Scientist: An arginine sits on a target loop, next to a tyrosine and a stretch of backbone open to hydrogen bonding. The protein is a SmpA/OmlA domain-containing lipoprotein from Variovorax sp. Root318D1, and the binder is a nanobody, numbered sequentially along its chain.

Target: MVPTDPRVALGSWSPEVQKAVYAAKVVPGMTRPQVLMALSYPSRNDTKDLNASSWRYWTIQEDEPVDILFGADGAVSGFSGKPSAVRAVEFRR

Starting nanobody: QVQLQESGGGLVQAGGSLRLSCAVSGITGNVHKWYWYRQAPGKQRELVAIIYIYGETKYADSAKGRFTISRDNTKNTVYLQMDNLKPEDTAVYYCSAYYDGYHYWGQGTQVTVSS

A model of the two together, with the target as the first chain:
């Protein structure tokens, strides 16, 4: 059994997370299911196991990687990448 | 098995309009991000527009105010409405889709803007 539609859970999340998800962006503190809703799966070529401590995405140009970093608690702790690549996935400030 | 097919390209006079379509087959969910790219002869391929699954859009500066990207999830289709076309818009236009951790590309459709 797998969840059929993660958007059912969206309304129960904090306003900050909802705003980020609707913008297709990520804010620190988000869980892995929340990141999946915002960004979809990370690159299958770079992230084989969603339990990994980082997930790699590529910018629109496909030439700049950005990693979503997860802390031990399973929540986004930060981002790694060039500033332009981070801006592609980071919600505001 | 995932296939993207563009349509709607052709020859049009400057100032005219065209609507491009791109449909995907072979998937069971929704495309997360749709892109339109274009490539003129001798130039690098450039992003024209992107539309995200929840409706957010982004446009290249050259497209802002003239082009509109939209999507119909029930038909697994993305559109590019191109108005006030200029000769510098002449290019092969490609759709691209980000789905389930992979990017997919169409074959391209030629747009030629005369005079």
């Amino acid at each position: 059994m797998v969840p059929t539609d993660p958007r059912v859970a969206l309304g129960s999340w904090s306003p900050e997370v909802q705003k980020a998800v609707y913008a297709a962006k990520v804010v620190p503190g988000m869980t892995r299911p929340q990141v999946l809703m915002a960004l979809s799966y990370p690159s299958r070529n770079d992230t084989k196991d969603l339990n990994a401590s980082s997930w790699r995405y590529w910018t629109i140009q496909e030439d700049e990687p950005v990693d979503i970093l997860f802390g031990a608690d399973g929540a986004v702790s930060g981002f790694s990448g060039k500033p332009s690549a981070v801006r592609a996935v980071e919600f505001r400030r | 098995q995932v296939q993207l097919q563009e349509s709607g390209g052709g020859l049009v006079q400057a100032g005219g309009s065209l609507r491009l379509s791109c449909a995907v087959s072979g998937i069971t969910g929704n495309v997360h991000k749709w892109y339109w790219y274009r490539q003129a002869p001798g130039k690098q391929r450039e992003l024209v527009a992107i539309i995200y699954i929840y409706g957010e859009t982004k446009y290249a500066d050259s497209a802002k105010g003239r082009f509109t990207i939209s999507r119909d999830n029930t038909k697994n289709t993305v559109y590019l409405q191109m108005d006030n076309l200029k000769p510098e818009d002449t290019a092969v236009y490609y759709c691209s889709a980000y789905y389930d951790g992979y990017h997919y590309w169409g074959q391209g459709t030629q747009v030629t803007v005369s005079s």

Colleague: The structures and the effects on binding are all computed, with nothing measured. Initially, the nanobody's CDR3 meets that loop at Y41 and R44, its CDR2 reaches helical residues including V21, Y22 and M37, and its framework touches target I60. Each variant is compared with the parent, the best design so far.

Scientist: Would you expect Y98L+Y102W to help this binder engage the target?

Colleague: No, it should hinder engagement. In CDR3, Y98 hydrogen-bonds to the backbone of target Y41, and Y102 rests against target R44. Leucine has no hydroxyl to offer and tryptophan needs more room, but the variant's placement is too uncertain to say which matters.

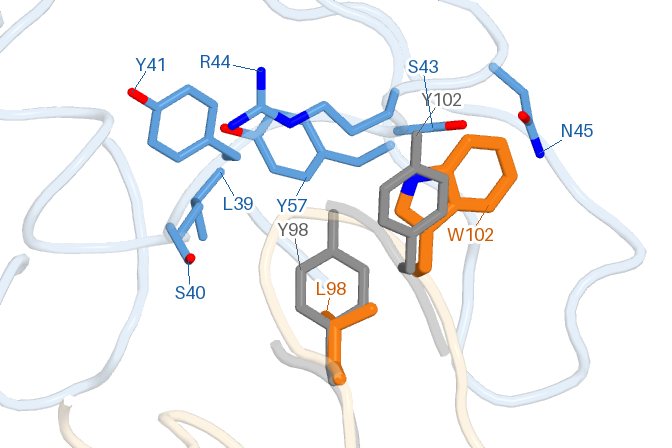
Y98L+Y102W overlaid on the parent's pose near target Y41 and R44, with old side chains gray, new ones orange and target residues blue. Only one of the repeated predictions is pictured each time, with dashes for its possible hydrogen bonds; the description keeps to bonds found in a majority of the models.

Scientist: Would G101E+H103N be considered an affinity-maturing change?

Colleague: No, predicted affinity erodes sharply. The parent's G101 makes a backbone-to-backbone hydrogen bond with target R44, while H103 only grazes target E62. Replacing glycine may restrict how CDR3 bends, though no reliable complex emerges to show that.

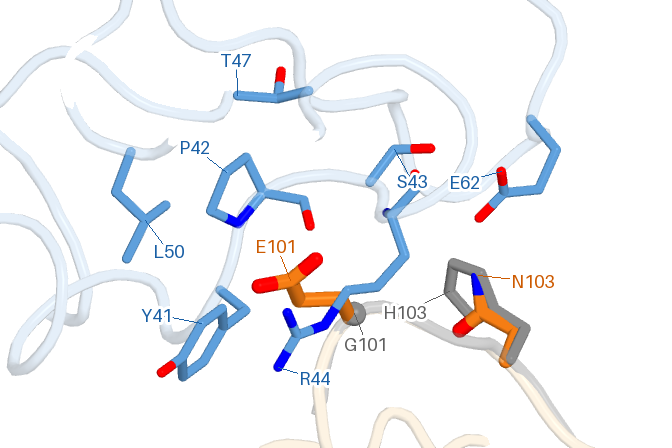
G101E+H103N overlaid on the parent's pose near target R44 and E62.

Scientist: How would you characterise the impact of Y54K+Y102K on the bound state?

Colleague: The modelled bound state is strongly destabilised. Y54 in CDR2 lies against target V21, Y22 and M37 and hydrogen-bonds to the M37 backbone. The variant has no dependable placement, but lysine plausibly suits neither that greasy patch nor, at 102, the positive charge of target R44.

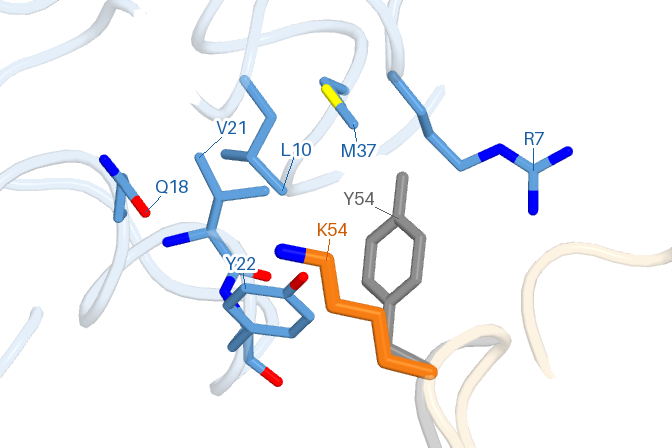
Y54K overlaid on the parent's pose near target V21, Y22 and M37.

Scientist: Is Y98R+G101N something I'd regret ordering, binding-wise?

Colleague: Probably; predicted binding gets much worse. Both positions hydrogen-bond to the target's loop backbone in the parent, at Y41 and R44. The new side chains can form hydrogen bonds too, yet no convincing arrangement appears, so the contacts leave this unexplained.

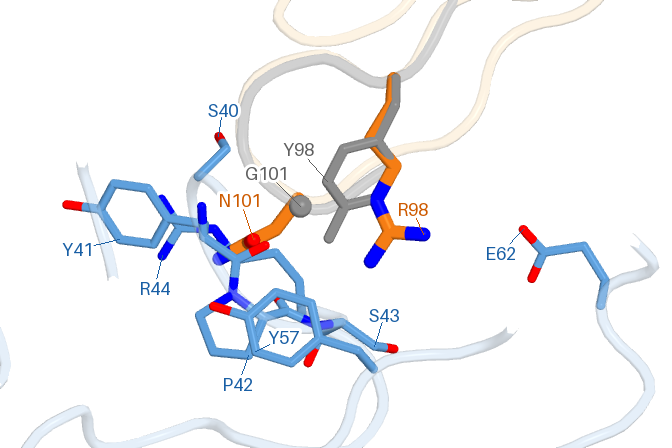
Y98R+G101N overlaid on the parent's pose near target Y41, P42 and R44.

Scientist: Would ordering Y35F+G101E give me a better binder than I have now?

Colleague: No, a far worse one is predicted. Y35 in CDR1 leans on target I60 and loses only its hydroxyl, while the glycine bonded to target R44 again becomes glutamate. The docking turns uncertain. Both variants with G101E fare badly, but neither tests it alone.

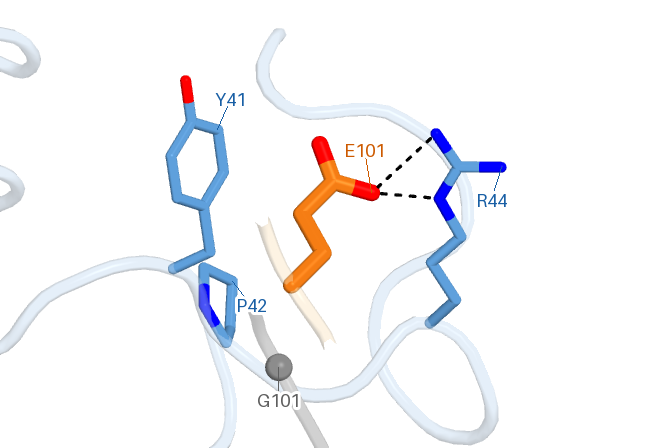
G101E near target Y41, P42 and R44.

Scientist: Should Y98R+G101E help the binder engage the target?

Colleague: Yes, it should help, and this becomes the parent. The binder shifts position. R98 keeps the hydrogen bond to the backbone of target Y41, adds one to P42, and lies along Y41. E101 trades glycine's backbone bond for packing against target R44. Elsewhere, binder K33 hydrogen-bonds to the backbone of target L39 and touches S40, and binder Y52 meets L39. Binder H32 gives up target A38 and L39, and binder Y35 leaves I60. Both changes fare poorly with other partners, so I infer that they depend on each other, perhaps through the new pose.

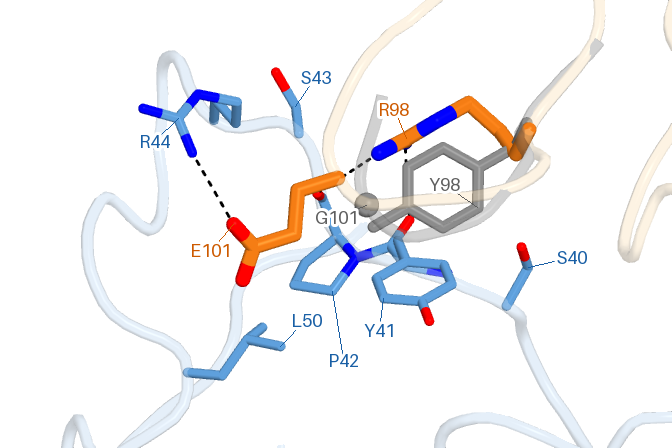
Y98R+G101E near target Y41, P42 and R44, with the old binder overlaid on the new pose.

Scientist: Does Y54F+R98L mature the affinity?

Colleague: No, computed affinity erodes. Y54 now touches target R7, L10, V21 and Y22, and phenylalanine extends that to P6 and M37. But L98 merely brushes target S40 and Y41, without arginine's backbone hydrogen bonds, and binder Y102 loses hold of target R44. The loosened CDR3 looks the likelier cause.

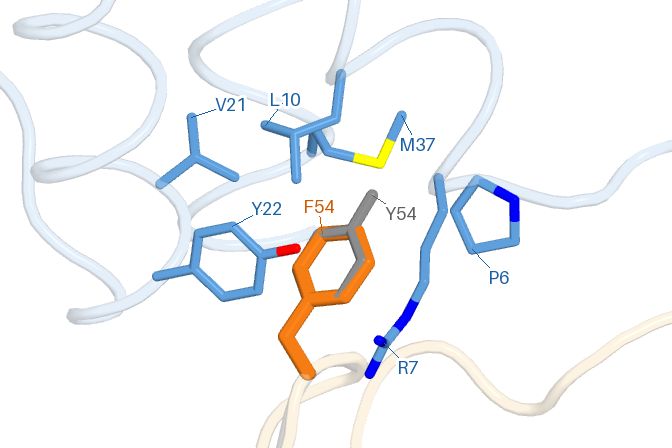
Y54F among target P6, R7, L10, V21, Y22 and M37.

Scientist: What does Y54F+K58S do to the bound state?

Colleague: It is predicted to stabilise it, and both changes carry forward. F54 again adds target P6 and M37, and a ring without a hydroxyl plausibly suits this largely nonpolar patch. Also in CDR2, K58 lies against target I60 and hydrogen-bonds to the backbone of A88, whereas S58 hardly reaches I60. Those lost contacts don't explain a gain, and neither change is isolated. The contrast with the previous variant does suggest that R98 is worth keeping.

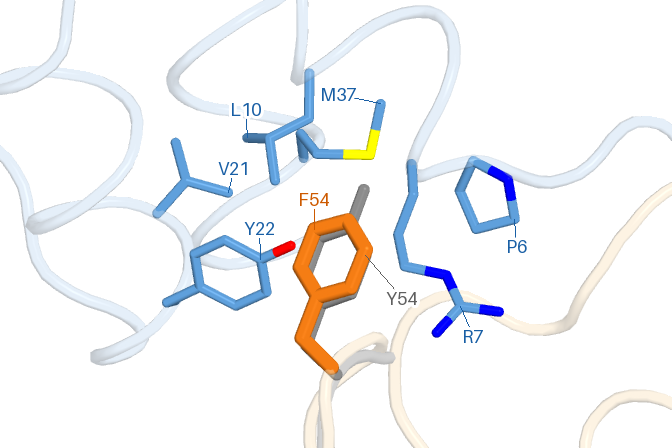
Y54F with target P6, R7, L10, V21, Y22 and M37 around it.

Scientist: Would I regret ordering F54N+E101R?

Colleague: Probably; binding is expected to be much worse, with no trustworthy pose. Asparagine puts a small polar group where F54 covers the nonpolar patch. E101 sits against target Y41 and R44, so arginine there would bring like charges together. Either could be responsible.

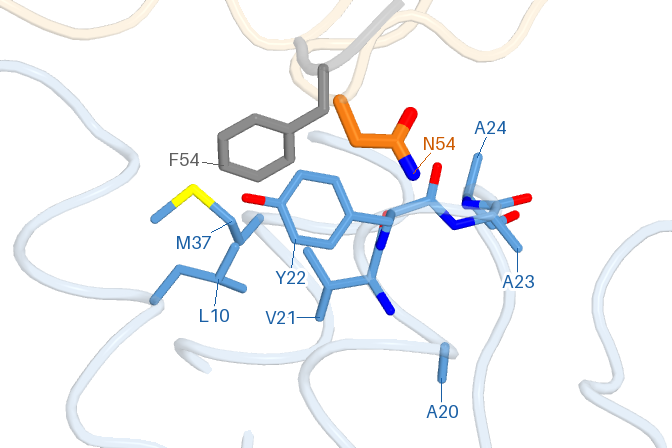
F54N overlaid on the parent's pose near target V21, Y22 and M37.

Scientist: Would E56R+Y99L give me a better binder?

Colleague: No, a roughly equivalent one is predicted, so the parent stays. R56 in CDR2 touches target A23 and A24 just as glutamate does, although its charge comes close to target K25. Position 99 in CDR3 only skims target Y41 with either side chain. Binder N30 gains a hydrogen bond to the backbone of target T4, which may offset some repulsion.

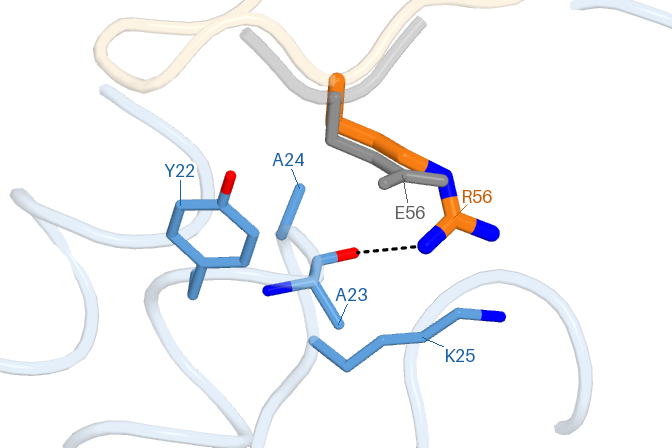
E56R beside target A23, A24 and K25.

Scientist: Would you expect H32T+F54I to improve engagement?

Colleague: No, it should hinder it severely. H32 in CDR1 rests on target S40 and Y41, and F54 spans the helical patch. Both flat rings become smaller, branched side chains, and the model cannot place the variant with confidence. Hydrophobicity alone may not be enough at 54, though H32T could also account for the loss.

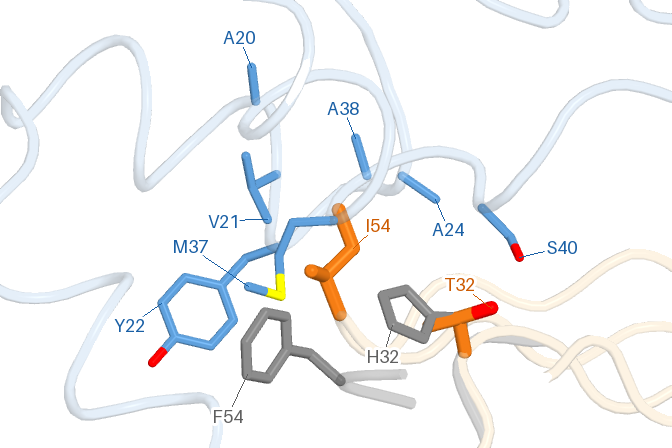
H32T+F54I overlaid on the parent's pose near target V21, Y22, M37 and S40.

Scientist: Would R98L+E101S count as affinity maturation?

Colleague: No, predicted affinity drops steeply, and the binding mode is unresolved. In this parent, R98 packs against target Y41 and hydrogen-bonds to its backbone, while E101 touches Y41 and R44. Leucine's side chain cannot donate that bond, and serine probably lacks the reach.

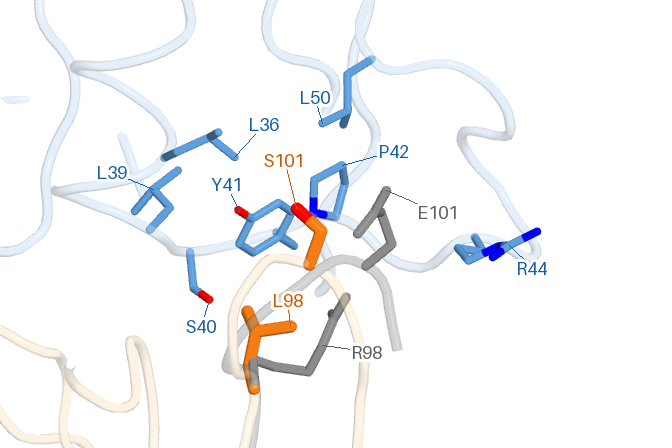
R98L+E101S overlaid on the parent's pose near target Y41, P42 and R44.

Scientist: How does H32K+E56F affect the bound state?

Colleague: It is greatly destabilised in the prediction, with no settled geometry. A flexible, charged lysine replaces the ring against target S40 and Y41, and a bulky ring replaces the glutamate against target A23 and A24. Position 56 accepts arginine, which points tentatively to H32K, but phenylalanine could pose its own problem of shape.

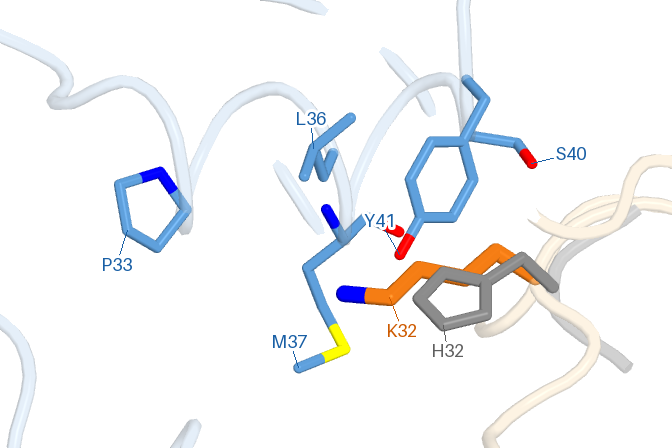
H32K overlaid on the parent's pose near target M37, S40 and Y41.

Scientist: Is F54M+R98Y an order I'd regret?

Colleague: Probably; modelled binding gets far worse, and no clear pose remains. Methionine is nonpolar but lacks the broad face that F54 presents to target V21, Y22 and their neighbours. Tyrosine at 98 bonds to target Y41 in the starting design, but restoring it recreates the pairing with E101 seen in the unfavourable Y35F+G101E variant.

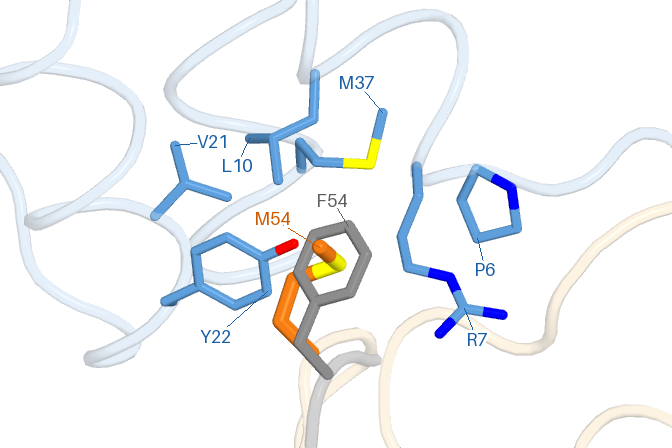
F54M overlaid on the parent's pose near target L10, V21, Y22 and M37.

Scientist: Would ordering G29F+Y52F get me a better binder?

Colleague: No, it is computed to be about equivalent, and the parent is kept. F52 in CDR2 retains tyrosine's contacts with target A24 and L39, suggesting that the hydroxyl is dispensable. G29 in CDR1 has no consistent partner, while F29 reaches target P3, and binder H32 picks up target M37. Those extra contacts bring no clear benefit.

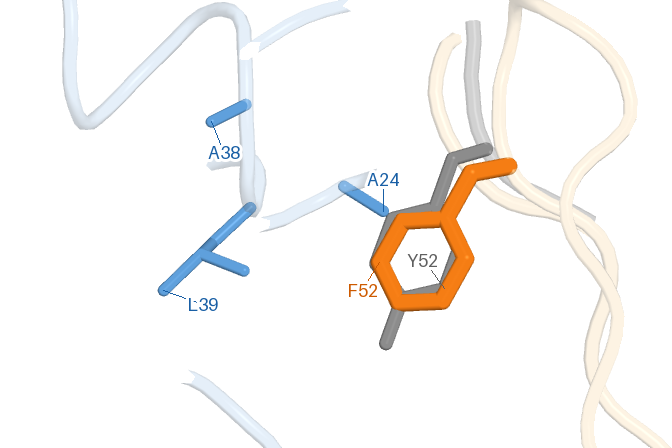
Y52F beside target A24, A38 and L39.

Scientist: Should Y52L+F54E help engagement?

Colleague: No, it should hinder engagement badly. Leucine removes the ring against target A24 and L39, and glutamate puts a charge into the mostly hydrophobic surroundings of F54. Burying that charge would probably be costly, but without a credible complex I can't apportion the loss.

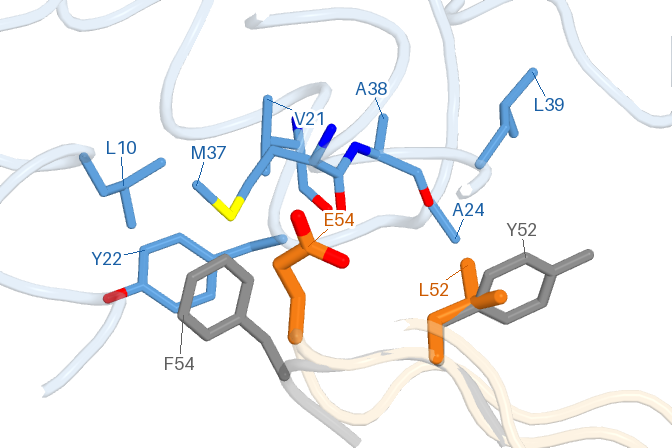
Y52L+F54E overlaid on the parent's pose near target V21, Y22, A24, M37 and L39.

Scientist: Which design comes out best overall?

Colleague: The one carrying Y54F+K58S+Y98R+G101E. It is predicted to bind far better than the start, with moderate confidence in its interface.

Final nanobody: QVQLQESGGGLVQAGGSLRLSCAVSGITGNVHKWYWYRQAPGKQRELVAIIYIFGETSYADSAKGRFTISRDNTKNTVYLQMDNLKPEDTAVYYCSARYDEYHYWGQGTQVTVSS

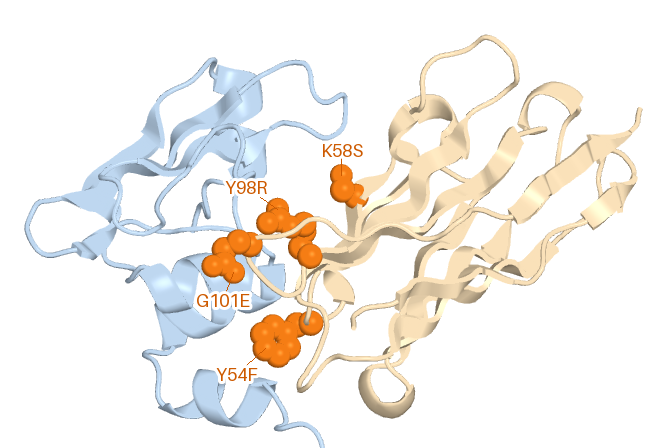
The whole final complex, with the target pale blue, the binder pale orange and side chains that differ from the start as orange spheres.

Scientist: So what does this target want from a binder?

Colleague: The predictions favour two main anchors. One is an aromatic ring at binder position 54, phenylalanine in the best design, against target P6, R7, L10, V21, Y22 and M37, with another ring at 52 over A24 and L39. The other is the binder's R98 and E101 together, with arginine bonding to the backbone of target Y41 and glutamate lying against Y41 and R44.

In support, binder H32 touches target S40 and Y41, and binder K33 bonds to the L39 backbone. Binder L47 and I50 cover target I60, and binder Y37 hydrogen-bonds to target E62. Binder positions 29, 56 and 99 tolerate some substitution, and serine suffices at 58.

Because every variant pairs two changes, the cautions are inferences. The predictions favour avoiding non-aromatic side chains at 54, keeping histidine at 32, and leaving the R98 and E101 pair intact.